Student: The target is a nucleic acid-binding protein from Chloroflexota.

Target sequence: MNLRYGSLRSCISCGLKVHKDQLLRLVSNAPGEVKLDRTGKHPGRGAYLCNKGECWESGLKKNRLERTLRVNISTVNKNMILQEIAASV

Starting minibinder: SDDNDDDDVISFMIRVIIAIKAMISAIARSRKASARTKRRVLRMAKKAIKSEMKRFRANSPSKEKQKEARSFAKMKMIRAKRILRKLS

Computed backbone of the complex, before any changes:
């Protein structure tokens, strides 16, 4: 699928609006389970973050991700998300 | 409250990731980094993580949160050392 301008998304942390391919996408996979969506194809509401530490921190703290996805997110789940993000290191 | 403890663990984890990424980037920029350079960069990363753990413990986190933080840092350092071996 070719890149299109209508695919812009905003980082929930800093508000930067760029093509969704330049952002990390987090989705609710099941009740109580939020995960990194590497393909962009997972159905449902997504939350988007810049792939940088200050945006991870702001997005994962103070219930910001929870409010965006309208779900509860445990610290264990956030640990798993951070492990997935760190896997690209 | 409990939300602050969770946020402190998340902050710690993020700072460990940042230290590890900085270490890997420093080695990757020098494709032929010497063993001496790799050891120095590893020491710097270990020192940064030790400093972050000290800061985290100063917030009086529960024993469970301390175990979680130690396990995370240990696993990330092990994985990072493996990556660095492949870059040489």
């Amino acid at each position: 699928m070719n890149l299109r301008y209508g695919s812009l998304r905003s980082c929930i942390s800093c508000g930067l609006k760029v093509h969704k391919d330049q952002l990390l996408r987090l989705v609710s996979n099941a009740p109580g389970e939020v995960k990194l969506d590497r393909t962009g194809k997972h159905p449902g509401r997504g939350a988007y973050l810049c792939n940088k530490g200050e945006c991870w921190e702001s997005g994962l703290k103070k219930n910001r991700l929870e409010r965006t996805l309208r779900v509860n997110i445990s610290t264990v789940n956030k640990n798993m998300i951070l492990q997935e993000i760190a896997a690209s290191v | 409250s409990d939300d602050n403890d969770d946020d402190d663990v998340i902050s710690f984890m993020i700072r460990v990731i940042i230290a590890i990424k900085a270490m890997i980037s420093a080695i990757a920029r020098s494709r032929k980094a010497s063993a001496r350079t790799k050891r120095r960069v590893l020491r710097m990363a270990k020192k940064a993580i030790k400093s972050e753990m000290k800061r985290f413990r100063a917030n009086s986190p529960s024993k469970e949160k301390q175990k979680e933080a130690r396990s995370f840092a240990k696993m990330k350092m092990i994985r990072a050392k493996r990556i660095l071996r492949k870059l040489s």

Every structure and binding outcome here is a prediction from modelled target-binder complexes, not a measurement.

What happens with the binder replacements D3T and F72Y?

Tutor: The pair is predicted to be neutral. Position 3, in binder helix 1, makes no lasting contact before or after. In helix 3, Y72 rests against target N79 just as F72 does, so the added hydroxyl has no evident job. The starting design remains the current lead.

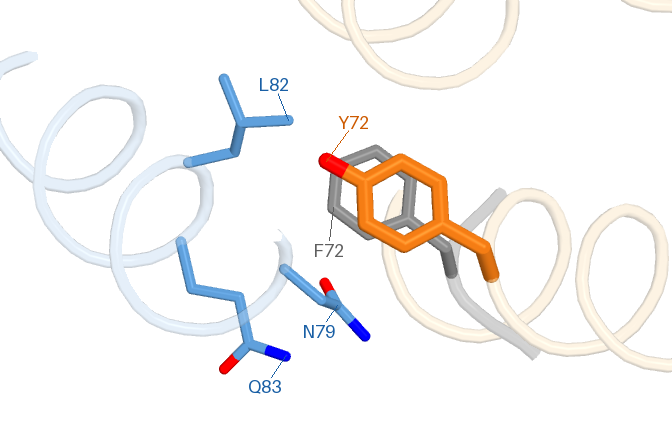
F72Y is shown near target N79, L82 and Q83, with the old side chain gray, the new one orange and target residues blue. The close-ups each come from a single predicted structure, whose polar contacts are dashed; the discussion ignores those that don't recur across predictions.

Student: What about V9F with I14V, both in helix 1?

Tutor: The modelled interface improves, and this becomes the current lead. V9 only grazes target T75, whereas the larger phenylalanine lies against it. V14 keeps the isoleucine's contacts with target G53, W56, E57 and L82. Added coverage at 9 or an easier fit at 14 could be responsible.

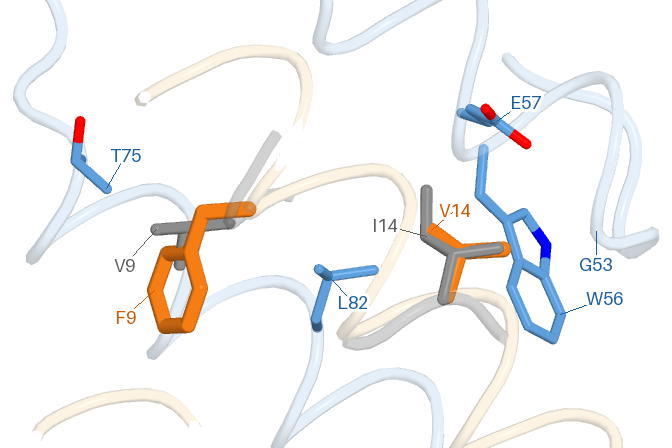
I14V and V9F appear with target G53, W56, E57, T75 and L82.

Student: And I10W with I17L, in the same helix?

Tutor: They are predicted to be strongly deleterious, and neither is kept. In the current lead, I10 meets target L60 and K61, while I17 sits against the nonpolar W56, L82 and A86. The new complex cannot be modelled reliably, so its contacts are unknown. Tryptophan may be too bulky, or leucine's different branching may fit poorly.

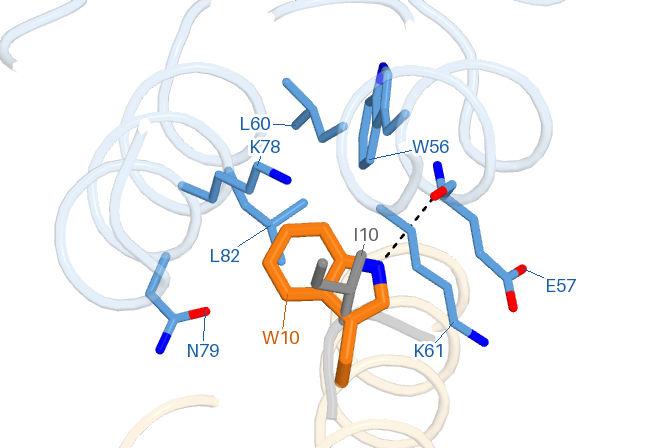
I10W is shown among target W56, E57, L60, K61, K78, N79 and L82.

Student: How do D6E and E64R fare?

Tutor: Predicted binding is about the same, so the current lead stands. In helix 1, the longer E6 keeps the hydrogen bond to target T75 and reaches K78 for a salt bridge, but also approaches the target's negative E66. Those effects may cancel. Position 64, in helix 3, stays off the target.

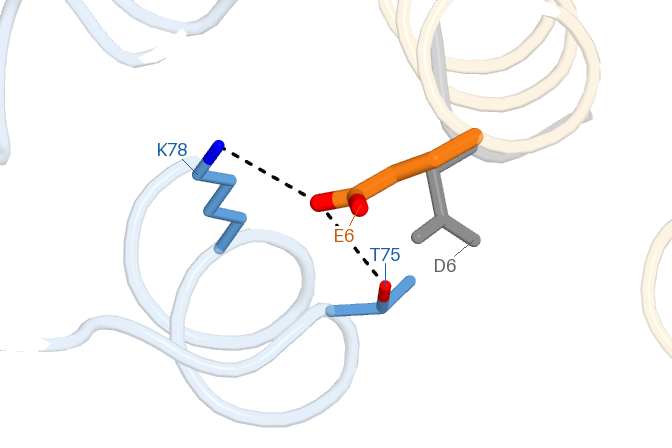
D6E appears beside target T75 and K78.

Student: What do S11L in helix 1 and K65E in helix 3 do?

Tutor: They are predicted to diminish binding sharply, and both are dropped. Binder S11 hydrogen-bonds to target E57 and K61, which a leucine side chain cannot do, while K65 only brushes target T75. Losing those bonds is a plausible cause, but no dependable binding arrangement emerges, and the charge reversal could also matter.

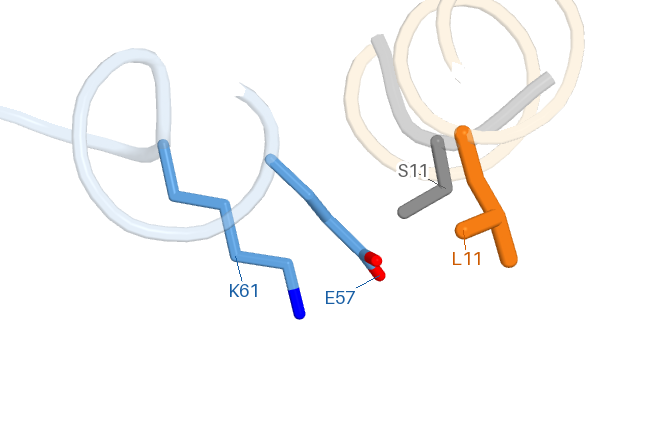
S11L is shown with target E57 and K61.

Student: And D7N with K65L?

Tutor: This design is computed to be neutral, leaving the current lead in place. In helix 1, N7 keeps the aspartate's contact with target K61 and hydrogen-bonds to the backbone of K62, both in a loop. L65 loses the faint touch on target T75, which suggests that contact matters little here.

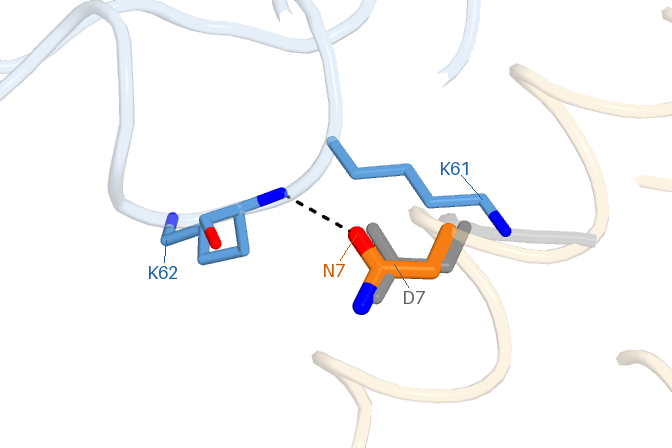
D7N appears beside target K61 and K62.

Student: What about K21R in helix 1 and K76M in helix 3?

Tutor: They are predicted to boost binding, and both enter the current lead. R21 still lies against target W56, and its guanidinium group adds a hydrogen bond to the I85 backbone. M76, like the lysine, only skims target A86. Elsewhere, binder R79 gains hydrogen bonds to target Q83, while binder R15 loses its salt bridge to E57. The individual contributions cannot be separated.

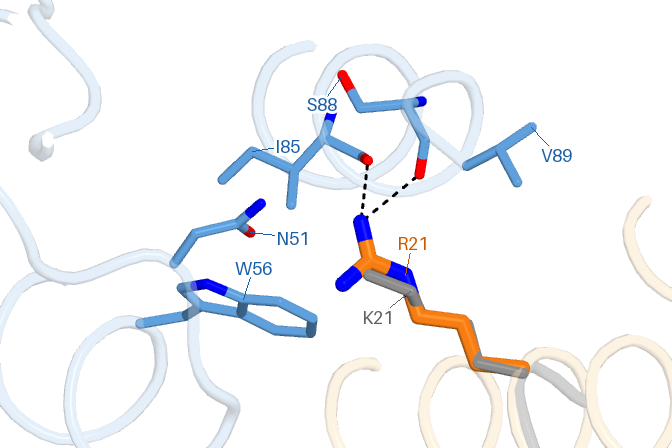
K21R is shown with target N51, W56, I85, S88 and V89.

Student: What happens when D6E is paired with M13A in helix 1?

Tutor: The combination is computed to be favorable and becomes the current lead. E6 hydrogen-bonds to both the side chain and backbone of target T75 and forms a salt bridge with K78, though it is still near E66. A13 gives up most of the methionine's contact with target N79 and L82. Meanwhile, binder F9 reaches N79 and binder D7 pairs with target K62. Since D6E was neutral alongside E64R, the smaller residue at 13 may help the helix settle, but that is an inference.

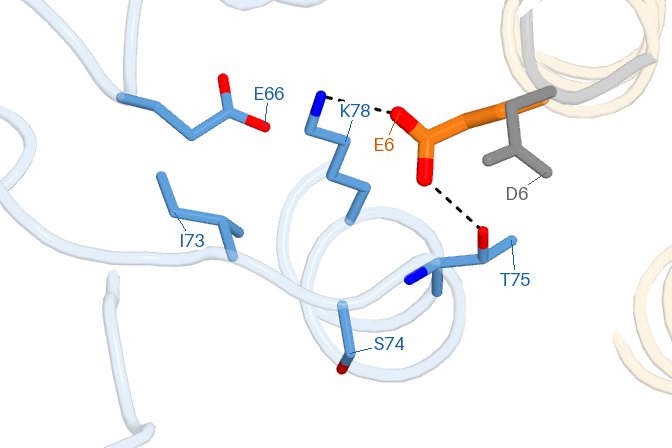
D6E appears with target E66, I73, S74, T75 and K78.

Student: And E6Y with F72Y?

Tutor: The modelled interface deteriorates, so neither is kept. Y6 still touches target T75 and K78 but lacks the glutamate's hydrogen bonds and salt bridge. Y72 hydrogen-bonds to the backbone of target L82, yet loses F72's contacts with N79 and Q83. F72Y was tolerated in an earlier design, which casts more suspicion on position 6.

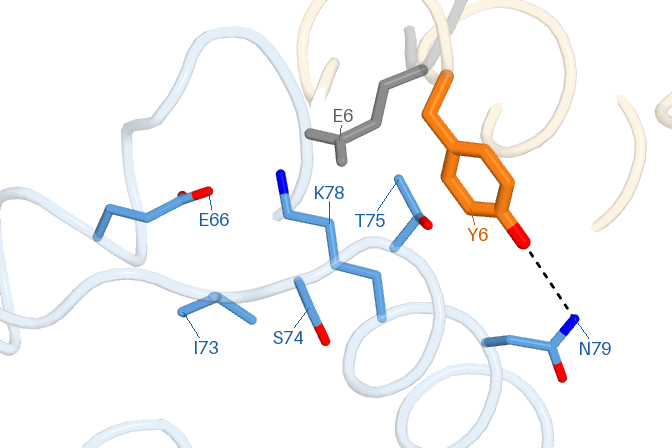
E6Y is shown with target E66, I73, S74, T75, K78 and N79.

Student: How about D7M with E68S in helix 3?

Tutor: These are computed to be highly unfavorable, and the current lead stands. M7 stays against target K61 but loses the aspartate's salt bridge and backbone hydrogen bond with K62. Binder E68 lies against target V76 and hydrogen-bonds to N79, whereas the short serine scarcely reaches N79. Polar anchors disappear on both helices, and either loss could matter.

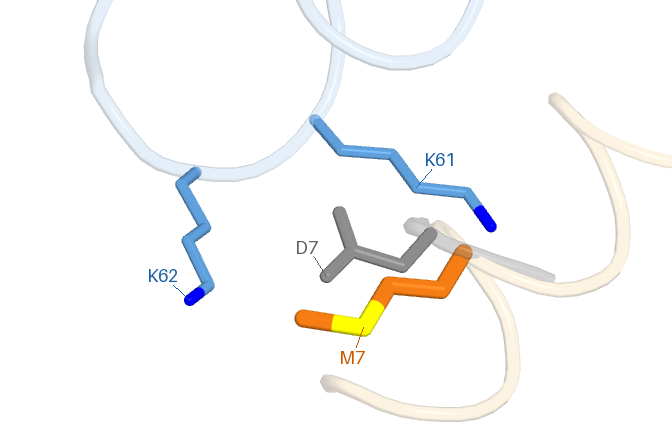
D7M appears beside target K61 and K62.

Student: What do I20L and A28R in helix 1 do together with R79L in helix 3?

Tutor: They are predicted to be beneficial, and all three join the current lead. Position 20 stays away from the target. The long R28 reaches the backbone of the target's terminal V89 with a hydrogen bond, where alanine made no lasting contact. L79 gives up the arginine's hydrogen bond to the target A86 backbone but still covers A86 and A87, small nonpolar residues that plausibly suit leucine. No single replacement can be credited.

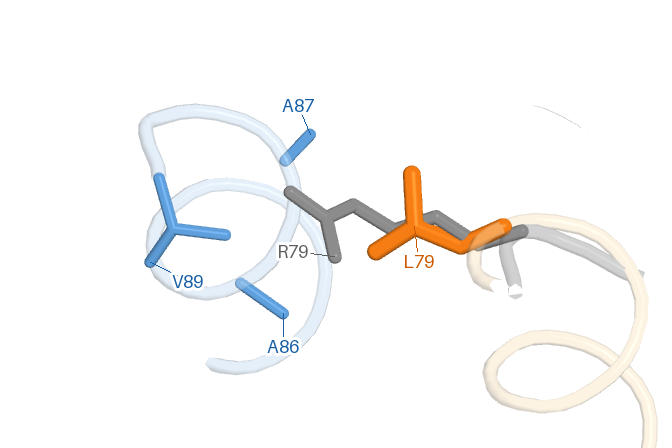
R79L is shown with target A86, A87 and V89.

Student: And I27L in helix 1 with M75N in helix 3?

Tutor: The predicted effect is neutral, so neither is carried forward. Position 27 is off the interface with either residue. N75 keeps the methionine's contact with target Q83 and adds a hydrogen bond between the amides. That bond may merely replace one to water.

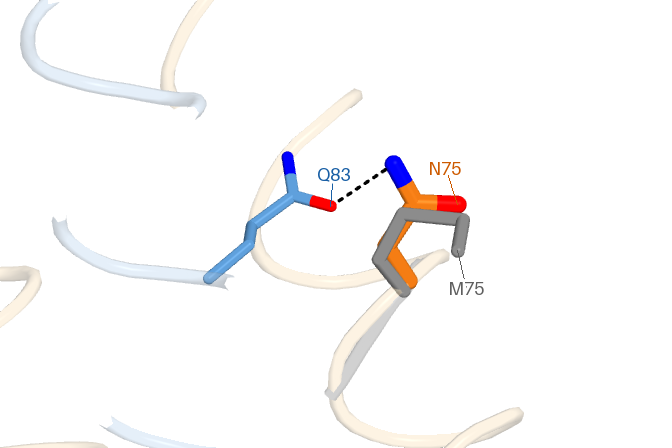
M75N appears beside target Q83.

Student: What about E6K and V14I?

Tutor: The modelled interface deteriorates severely, and both are discarded. K6 hardly touches target T75, losing the glutamate's hydrogen bonds and salt bridge, and a positive charge is probably unwelcome near target K78. I14 keeps the valine's contacts with target G53, W56 and E57 and adds L82, but binder F9, I10 and I18 all lose contacts.

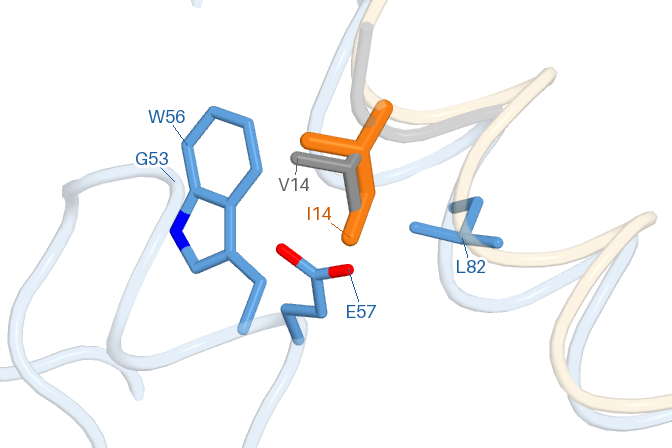
V14I is shown with target G53, W56, E57 and L82.

Student: And if V14I comes with L79I instead?

Tutor: That is predicted to diminish binding, so the current lead stays. I79 touches target A86 and A87 as leucine does. I14 again adds target L82, while binder I10 loses E57 and E6 loses its bond to the T75 backbone. The extra methyl group may nudge helix 1 out of place. That fits the earlier gain with I14V, although position 14 never changes alone.

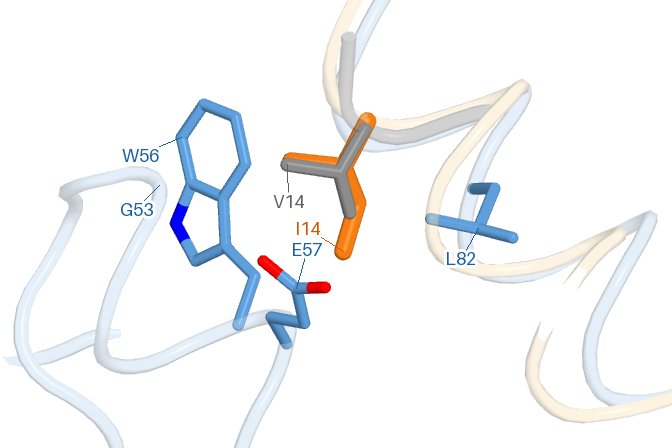
V14I appears against target G53, W56, E57 and L82.

Student: How do D7W and A13L fare?

Tutor: They are computed to be unfavorable and are not kept. W7 lies against target K61 and hydrogen-bonds to its backbone, replacing the aspartate's bond to K62. L13 restores contact with target N79 and L82, but binder E6 loses some of its hold on T75 and K78. The added bulk may shift the helix at that anchor's expense.

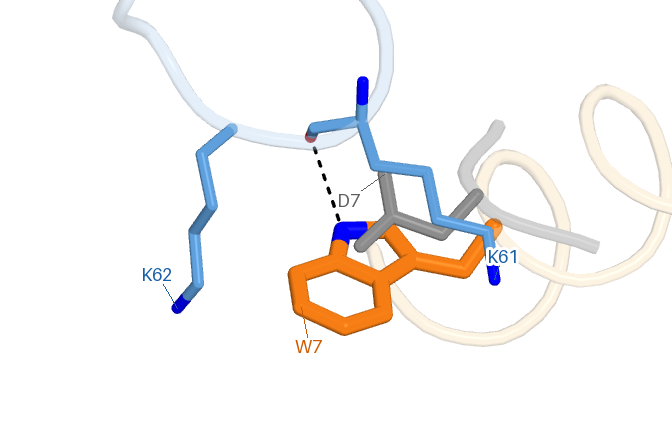
D7W is shown beside target K61 and K62.

Student: What about S11Y with F72Q?

Tutor: The pair is predicted to be deleterious, and the current lead is unchanged. Y11 leans on target E57 without the serine's hydrogen bonds to E57 and K61. Q72 keeps target N79 but loses the aromatic ring's contacts with L82 and Q83. Either the lost bonds or the lost nonpolar surface could explain it.

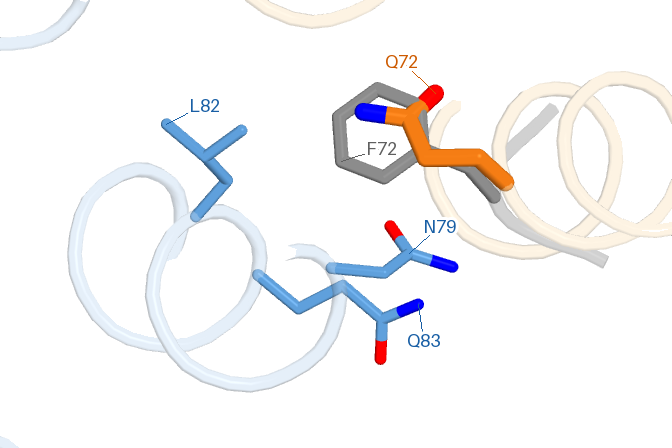
F72Q appears with target N79, L82 and Q83.

Student: Which design is best overall?

Tutor: The current lead, carrying D6E, V9F, M13A, I14V, I20L, K21R, A28R, K76M and R79L. It is predicted to bind far better than the start, and its interface is modelled with confidence.

Final sequence: SDDNDEDDFISFAVRVIIALRAMISAIRRSRKASARTKRRVLRMAKKAIKSEMKRFRANSPSKEKQKEARSFAKMMMILAKRILRKLS

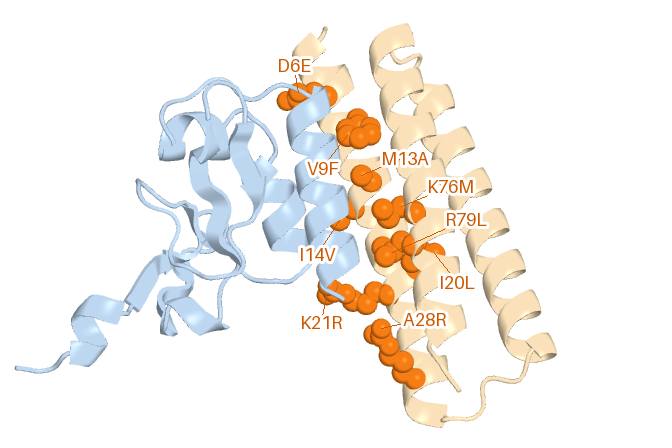
The whole final complex shows the target in pale blue and the binder in pale orange, with side chains that differ from the start as orange spheres.

Student: So what does this target want from a binder?

Tutor: The predictions favor a snug nonpolar center with polar anchors around it, though replacements always come in groups, so each preference is an inference.

On binder helix 1, I10, V14 and I17 cover the target surface around W56, L60 and L82, with a small alanine at 13 and F9 against T75 and N79. The favored anchors are glutamate at 6 for target T75 and K78, aspartate or asparagine at 7 for the K61 and K62 loop, and serine at 11 for E57 and K61. Arginines at 21 and 28 reach target W56 and V89.

On helix 3, the predictions favor E68 bonding to target N79, an aromatic ring at 72 near L82, and nonpolar M76 and L79 by A86 and A87.

The computed outcomes argue against added bulk at binder positions 10, 11, 13 and 14, a positive charge at 6, and trading the polar groups at 6, 7 or 11 for large nonpolar or aromatic ones. An extra contact does not by itself improve a predicted interface, especially when existing anchors loosen.